User: The target is a DUF721 domain-containing protein from a Bacteroidota bacterium: MSDIKPLGKVLEDLLQMYRLKSKVNEVNLTRDWEAIVGPLIAKKTEKIVLKNGVLHITISSAPLKQELRYSKDQILSLIEERFGKGYVTGLEVH

The starting antibody Fv is: VH: EVQLQESGPSLVKPSQTLSLTCSVTGDSITELYWSWIRKFPGNKLEYMGYISKSGFKSYHPSLKSRISITRDTSKNQYYLQLNSVTTEDTATYYCARFDSPYWGQGTSVTVSS VL: DIVLTQSPATLSVTPGDSVSLSCRASQSVDDDLHWYQQKSHESPRLLIKYASERASGIPSRFSGSGSGTDFTLSINSVETEDFGMYFCQQTDSLARTFGGGTKLEIK

The predicted pose of the binder on its target:
Amino acid sequence: MSDIKPLGKVLEDLLQMYRLKSKVNEVNLTRDWEAIVGPLIAKKTEKIVLKNGVLHITISSAPLKQELRYSKDQILSLIEERFGKGYVTGLEVH
Amino acid sequence: EVQLQESGPSLVKPSQTLSLTCSVTGDSITELYWSWIRKFPGNKLEYMGYISKSGFKSYHPSLKSRISITRDTSKNQYYLQLNSVTTEDTATYYCARFDSPYWGQGTSVTVSS
Amino acid sequence: DIVLTQSPATLSVTPGDSVSLSCRASQSVDDDLHWYQQKSHESPRLLIKYASERASGIPSRFSGSGSGTDFTLSINSVETEDFGMYFCQQTDSLARTFGGGTKLEIK
């Protein structure tokens, strides 16, 4: 009995491991953001958050928000090339 | 010691593709951000686009459908392709590093029949 | 598109004069405005970045001010080497638009 976890405990452990991996991924994306998108976009980026596999980017420039939305697939491809498949599953610009 | 040099044809016919090369010495092109700018007759400047350290490409919205910026890191060169040119694309074309003062000397391109 | 309007189009001065060049943006660009100088037969040279920060090696007679939509390049005591074209550029958007330029010429 002590070596067998209840189903609820197993699910809680898996969620914690996912959250830790997600935070590490967020730190790495934040560190490398300027190298990925360039200094103009990086300068206007107020916040970078990774939630549920989706990268949330807060941009202070209205025209740049729209251009970043059009570049979503390019950015996701570069993240995949740099960090591997499944690092993020989507991009949202706010 | 950072030097940029544009090269390519000085004359291109309408509807053809303009292809230019920027050769960079003194820096690695993977370490910085590189751009193309053009100056029209009448002293009007237009920023055309850039390529980032990772290869991210960002273009002027009016050129997006016909511009391509690429690079060859083994040659330390980056390139401009502008498709379907018209006489309105006649200009002096500059390659430049994002954080100046490193601009190339410029190359004059005329689009004419 | 963000439009930058530079005025005057031409400014004729005598060496030693102090001058101000205007650049106005059609919408706020915060402090993301830069000034370039281009002399005849030369490539453009960055003078001022982010509205007020002098680029490396630029003499102190050049200064920039402004934010939002109204920007000024000032040249205190113009020297003969200062004659040429002056452009502002915004980098708040991917278009990175230039103004139409101001020609500084000898009177």
């Amino acid at each position: 009995m002590s070596d067998i976890k209840p189903l609820g405990k197993v699910l809680e452990d898996l969620l914690q491991m996912y959250r830790l991996k997600s935070k590490v991924n967020e730190v790495n994306l934040t560190r490398d953001w300027e190298a990925i998108v360039g200094p103009l976009i990086a300068k206007k980026t107020e916040k970078i958050v990774l939630k549920n596999g989706v990268l949330h980017i807060t941009i202070s420039s209205a025209p740049l928000k729209q251009e970043l939305r059009y570049s979503k697939d390019q950015i996701l491809s570069l993240i995949e090339e740099r960090f591997g498949k499944g690092y993020v599953t989507g991009l949202e610009v706010h | 010691e950072v030097q940029l040099q544009e090269s390519g044809p000085s004359l291109v016919k309408p509807s053809q593709t303009l292809s230019l090369t920027c050769s960079v010495t003194g820096d690695s092109i993977t370490e910085l951000y590189w751009s193309w700018i053009r100056k029209f007759p009448g002293n009007k400047l237009e920023y055309m686009g850039y390529i980032s350290k990772s290869g991210f490409k960002s273009y002027h919205p009016s050129l997006k459908s016909r511009i391509s910026i690429t690079r060859d890191t083994s040659k330390n060169q980056y390139y401009l392709q502008l498709n379907s040119v018209t006489t309105e694309d006649t200009a002096t074309y500059y390659c430049a590093r994002f954080d100046s003062p490193y601009w190339g000397q410029g190359t004059s391109v005329t689009v004419s029949s | 598109d963000i439009v930058l309007t530079q005025s005057p189009a031409t400014l004729s001065v005598t060496p030693g004069d102090s001058v101000s060049l205007s650049c106005r943006a059609s919408q706020s660009v915060d402090d993301d405005l830069h000034w370039y100088q281009q002399k005849s037969h030369e490539s453009p040279r960055l003078l001022i970045k982010y509205a007020s920060e002098r680029a490396s090696g630029i003499p102190s007679r050049f200064s920039g001010s402004g934010s939002g939509t109204d920007f000024t390049l000032s040249i205190n005591s113009v020297e003969t080497e200062d004659f040429g074209m002056y452009f502002c550029q915004q980098t708040d958007s991917l278009a990175r638009t230039f103004g139409g330029g101001t020609k500084l010429e000898i009177k």

Where do they meet?

Advisor: Mainly along a helical stretch of the target, Glu34 to Lys44. Heavy-chain loops touch its backbone and a largely hydrophobic patch nearby, while light-chain aspartates face Lys43 and Lys44. H: and L: mark the antibody's heavy and light chains, each numbered sequentially; target residues have no prefix. All structures and binding effects here are computed from a model of the interface, not measured.

User: What comes of methionine in place of H:Tyr33, proline in place of H:Ser54, arginine in place of H:Phe56 and alanine in place of L:Thr91?

Advisor: Predicted affinity is far lower, with no reliable pose. The original residues all touch the target, H:Phe56 most broadly, at Val37, Ile41, Ser71, Gln74, Ile75 and Leu78. A charge probably suits that patch poorly, but the mutations cannot be judged separately.

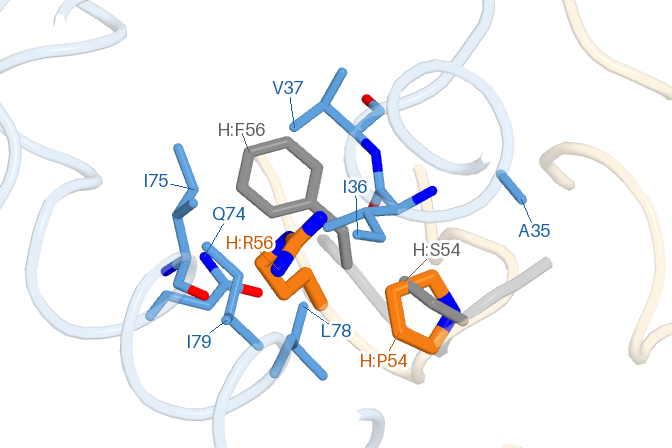
Arginine at H:56 and proline at H:54, overlaid on the earlier pose near Ile36, Val37 and Leu78, with old side chains gray, new ones orange and target residues blue. Only one of the repeated predictions is pictured each time, with dashes for its possible hydrogen bonds; the description keeps to bonds found in a majority of the models.

User: And serine in place of H:Phe56, with threonine in place of H:Lys57?

Advisor: The pair gives much lower predicted affinity and an uncertain pose. H:Lys57 bonds to Gln74 through its backbone, which threonine could also do, so suspicion falls on the missing ring.

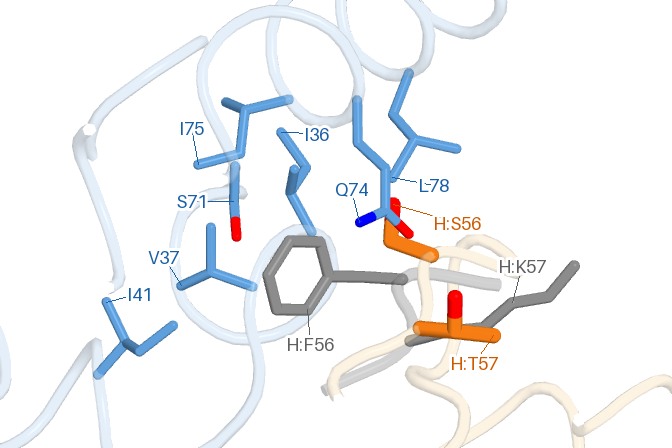
Serine at H:56 and threonine at H:57, overlaid on the earlier pose near Val37 and Gln74.

User: Aspartate in place of H:Tyr33, and threonine in place of L:Ser93?

Advisor: Predicted affinity is much higher, making this the working design. In CDR-H1, aspartate keeps tyrosine's contact with Pro39 but loses Gly38 and a hydrogen bond to Glu34's backbone. Threonine touches Pro63 as serine did, and L:Asp92 loses a hydrogen bond to Ser61. These contacts do not explain the gain.

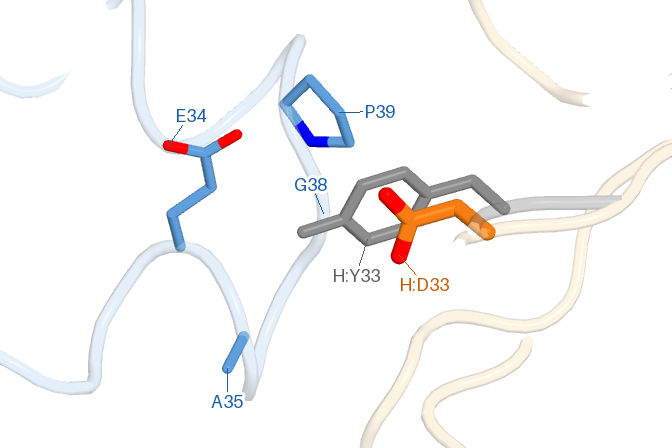
Aspartate replacing H:Tyr33 near Glu34, Gly38 and Pro39.

User: What about glutamine in place of H:Phe56?

Advisor: This alone leaves predicted affinity far lower and the pose unresolved. A polar amide presumably cannot replace the ring's broad packing against valine, isoleucine and leucine.

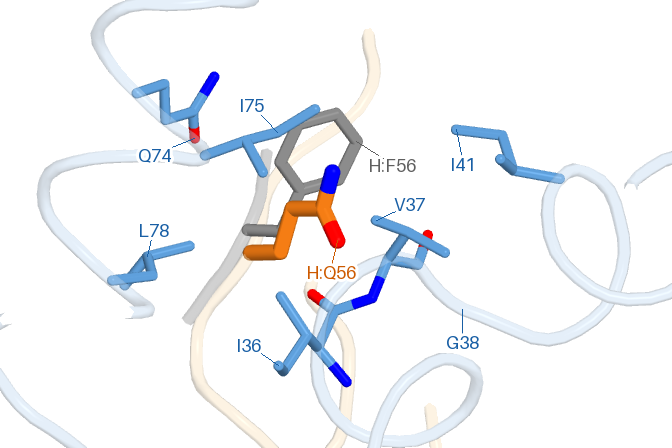
Glutamine at H:56, overlaid on the earlier pose near Val37, Ile41 and Ile75.

User: Phenylalanine in place of H:Asp33, with arginine in place of H:Lys53?

Advisor: Much lower predicted affinity follows, without a dependable pose. The original residues rest against Pro39 and Ala35, respectively. Both replacements are bulkier, but tyrosine fits at H:33 in the starting design, so size alone is a weak explanation.

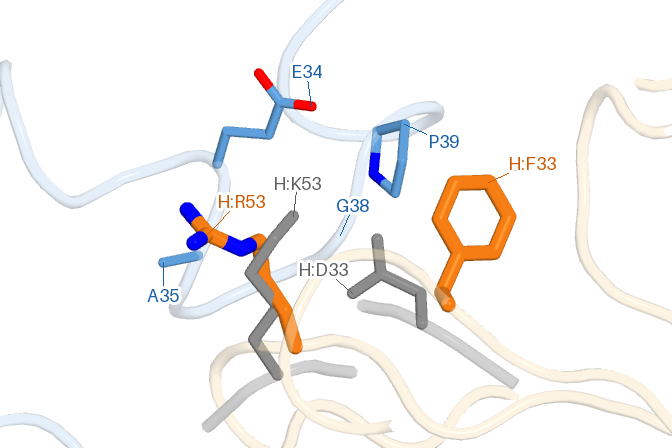
Phenylalanine at H:33 and arginine at H:53, overlaid on the earlier pose near Ala35 and Pro39.

User: How does tyrosine in place of L:Asp32 fare?

Advisor: Predicted affinity is lower. This CDR-L1 aspartate forms salt bridges with Lys43 and Lys44, whereas tyrosine only lies against them. The lysines appear to prefer an opposite charge.

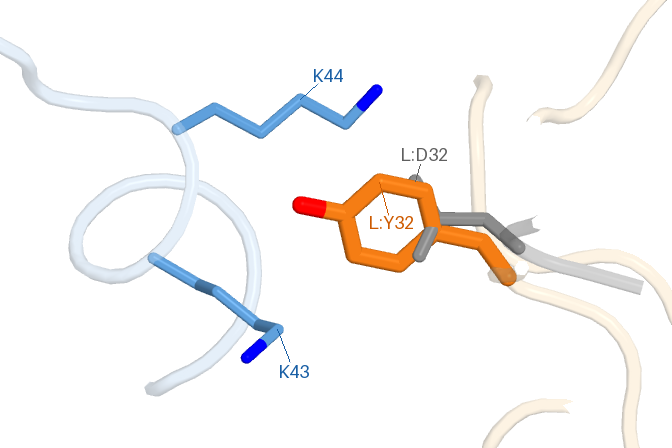
Tyrosine replacing L:Asp32 beside Lys43 and Lys44.

User: Serine in place of H:Glu31, plus glutamate in place of L:Asp30?

Advisor: Together they give higher predicted affinity and join the working design. Neither residue at H:31 steadily touches the target, and either acid at L:30 pairs with Lys44, so the contacts leave the cause open.

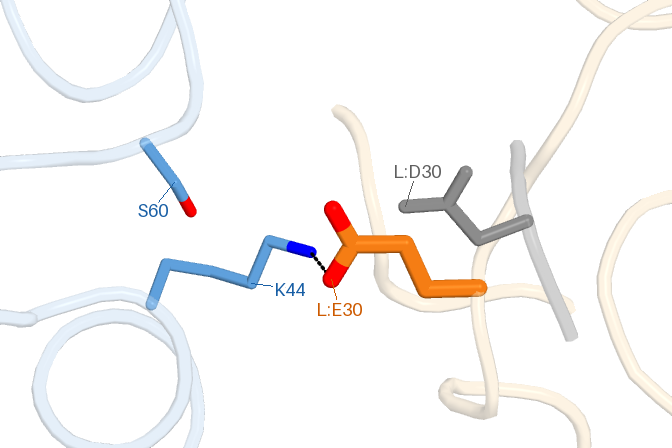
Glutamate replacing L:Asp30 near Lys44 and Ser60.

User: And alanine in place of H:Ser54?

Advisor: Predicted affinity is higher, so alanine stays. This CDR-H2 position keeps its backbone bond with Ala35 and its packing against Ile36. The hydroxyl's bond to Ile36's backbone goes, while H:Ser52 gains one to Ala35's. A methyl group may suit the nonpolar neighbor better.

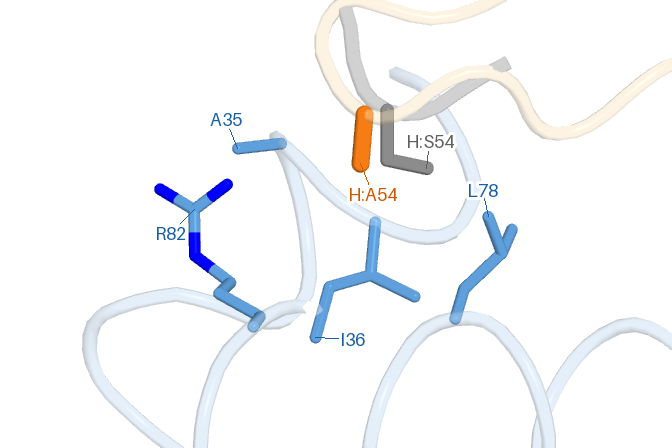
Alanine replacing H:Ser54 near Ala35, Ile36 and Leu78.

User: Tyrosine in place of H:Lys53, with histidine in place of L:Tyr50?

Advisor: Predicted affinity is about the same, and neither is kept. Tyrosine touches Ala35 as lysine did, while histidine trades packing against Lys43 for a hydrogen bond to it.

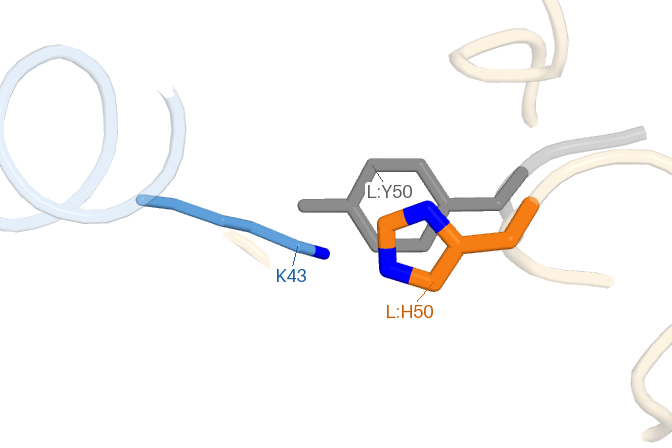
Histidine replacing L:Tyr50 beside Lys43, with the old binder overlaid on the new pose.

User: What does threonine in place of H:Lys57 do by itself?

Advisor: It leaves predicted affinity essentially unchanged and is not adopted. The backbone bond to Gln74 persists, and an added side-chain bond brings no evident benefit. This also points to losing H:Phe56 as the problem in the second trial.

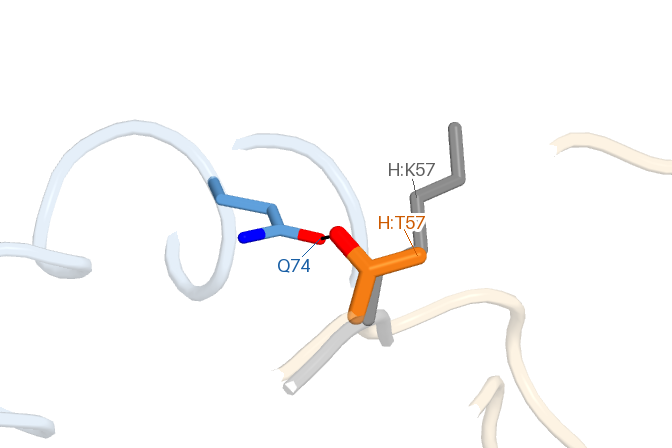
Threonine replacing H:Lys57 beside Gln74.

User: Methionine in place of H:Ser52?

Advisor: Predicted affinity is far lower. Serine hydrogen-bonds to the backbone of Ala35 and Ile36; methionine merely touches Gly38. H:Asp33 also loses Pro39, H:Tyr50 its bond to Val37's backbone, and H:Lys53 its contact with Ala35. The longer side chain probably pushes its neighbors away from the target.

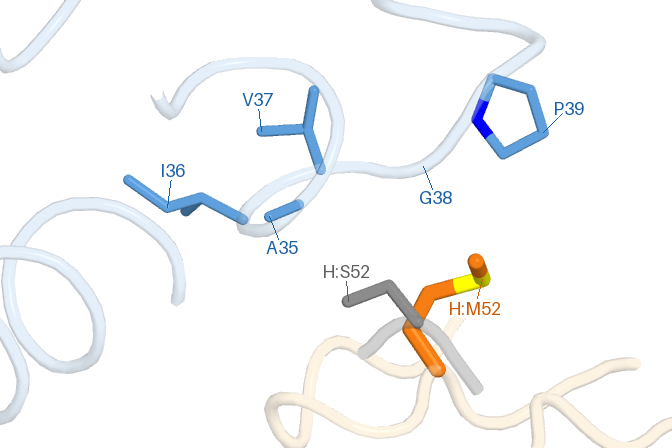
Methionine replacing H:Ser52 beside Ala35, Ile36 and Gly38.

User: Take threonine in place of H:Lys57, tyrosine in place of H:Phe98, glycine in place of H:Ser100 and alanine in place of H:Pro101.

Advisor: That trial yields higher predicted affinity, and all four enter the working design. Threonine again adds a bond to Gln74, tyrosine keeps the Pro39 contact, and H:100 and H:101 still make no steady contact. H:Ser58 gains a hydrogen bond to Glu67, while L:Glu30 and L:Asp32 lose salt bridges to Lys44. Since threonine alone is neutral, the three CDR-H3 mutations may help, perhaps by reshaping the loop.

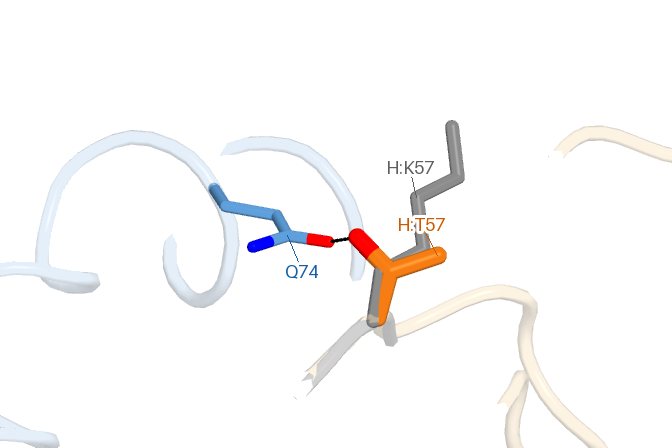
Threonine replacing H:Lys57 next to Gln74.

User: Serine in place of H:Ala54, and asparagine in place of L:Leu94?

Advisor: Here predicted affinity is much lower. Serine bonds to Ala35's backbone but loses the packing against Ile36. In CDR-L3, asparagine still touches Leu64 and Glu67, adding a bond to the latter, but loses Leu40. The H:Ser52 bond to Ala35 and the H:Lys64 salt bridge to Glu67 also go. New CDR-L1 contacts with Lys43 and Lys44 apparently cannot make up for these losses.

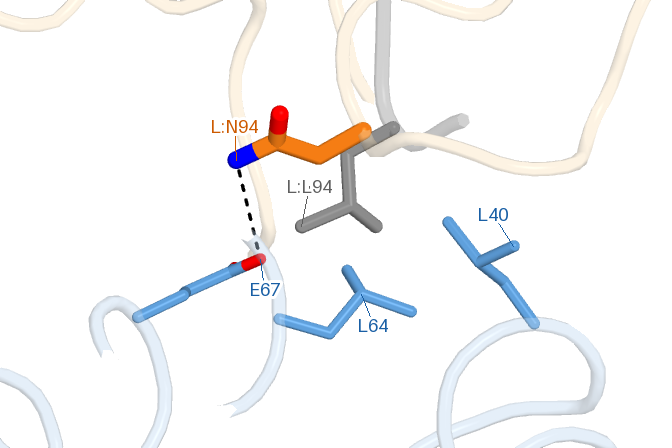
Asparagine replacing L:Leu94 near Leu40, Leu64 and Glu67.

User: Threonine in place of H:Asp33, with glutamine in place of H:Phe56?

Advisor: The result is far lower predicted affinity and no trustworthy pose. Removing the ring from its hydrophobic patch does this alone in the fourth trial, so little is learned about threonine beside Pro39.

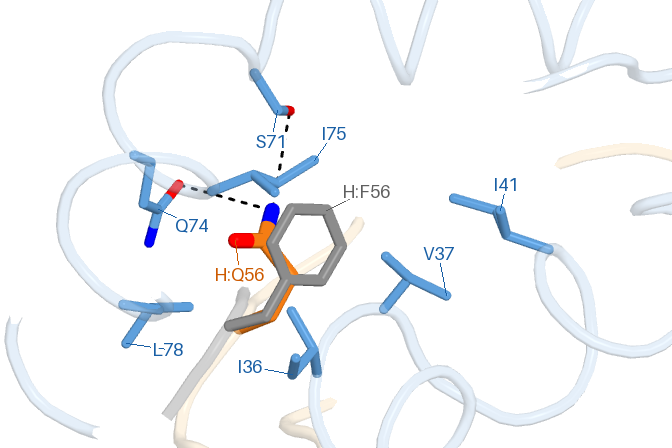
Glutamine at H:56 near Val37, Ile41 and Leu78.

User: Asparagine in place of H:Asp33, methionine in place of H:Ser52, and leucine in place of both H:Ser58 and H:Tyr98?

Advisor: Predicted affinity is much lower, and the model settles on no pose. Both serines lose their hydrogen-bonding hydroxyls, and two residues touching Pro39 change. Methionine at H:52, harmful alone, could be explanation enough.

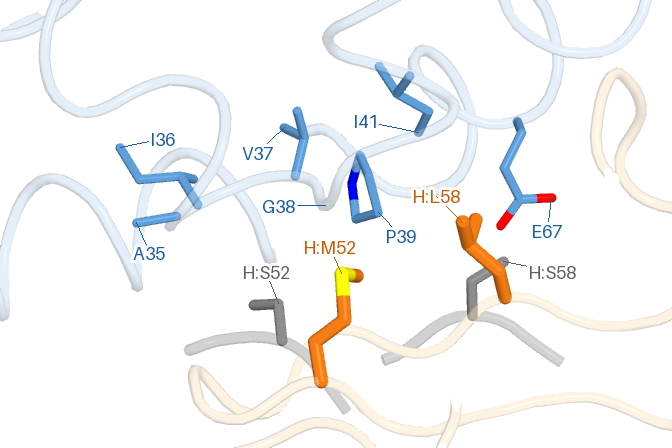
Methionine at H:52 and leucine at H:58, with Ala35, Ile36 and Glu67.

User: Which design is best overall?

Advisor: The working design from the twelfth trial, with a confidently modelled interface and far higher predicted affinity than the start: VH: EVQLQESGPSLVKPSQTLSLTCSVTGDSITSLDWSWIRKFPGNKLEYMGYISKAGFTSYHPSLKSRISITRDTSKNQYYLQLNSVTTEDTATYYCARYDGAYWGQGTSVTVSS VL: DIVLTQSPATLSVTPGDSVSLSCRASQSVEDDLHWYQQKSHESPRLLIKYASERASGIPSRFSGSGSGTDFTLSINSVETEDFGMYFCQQTDTLARTFGGGTKLEIK

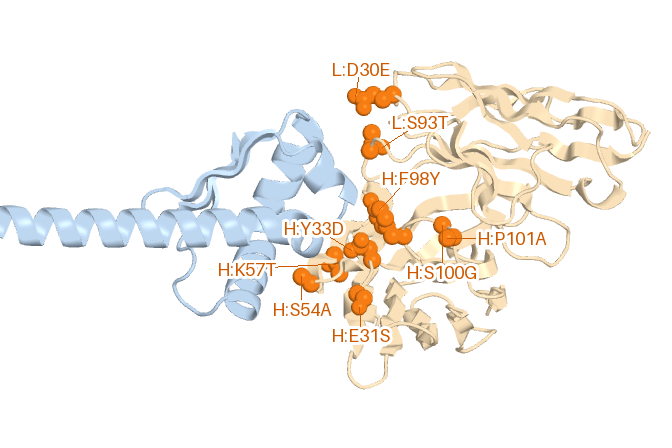
The final complex, with the target pale blue, the binder pale orange and the mutated side chains as orange spheres.

User: What does this target want from a binder?

Advisor: The predictions favor phenylalanine at H:56 on the patch around Val37, Ile41, Ile75 and Leu78. They also favor small residues nearby: serine at H:52 to bond with the backbone of Ala35 and Ile36, and alanine at H:54 against Ile36. An acid at L:32 suits Lys43, while L:Asp92 pairs with Lys44. With less certainty, since these change only alongside other mutations, they favor aspartate at H:33 and an aromatic ring at H:98 beside Pro39, and leucine at L:94 against Leu40 and Leu64.

They disfavor polar replacements for H:Phe56, bulk at H:52 and losing the charge at L:32. An extra hydrogen bond alone is no reason to expect tighter binding.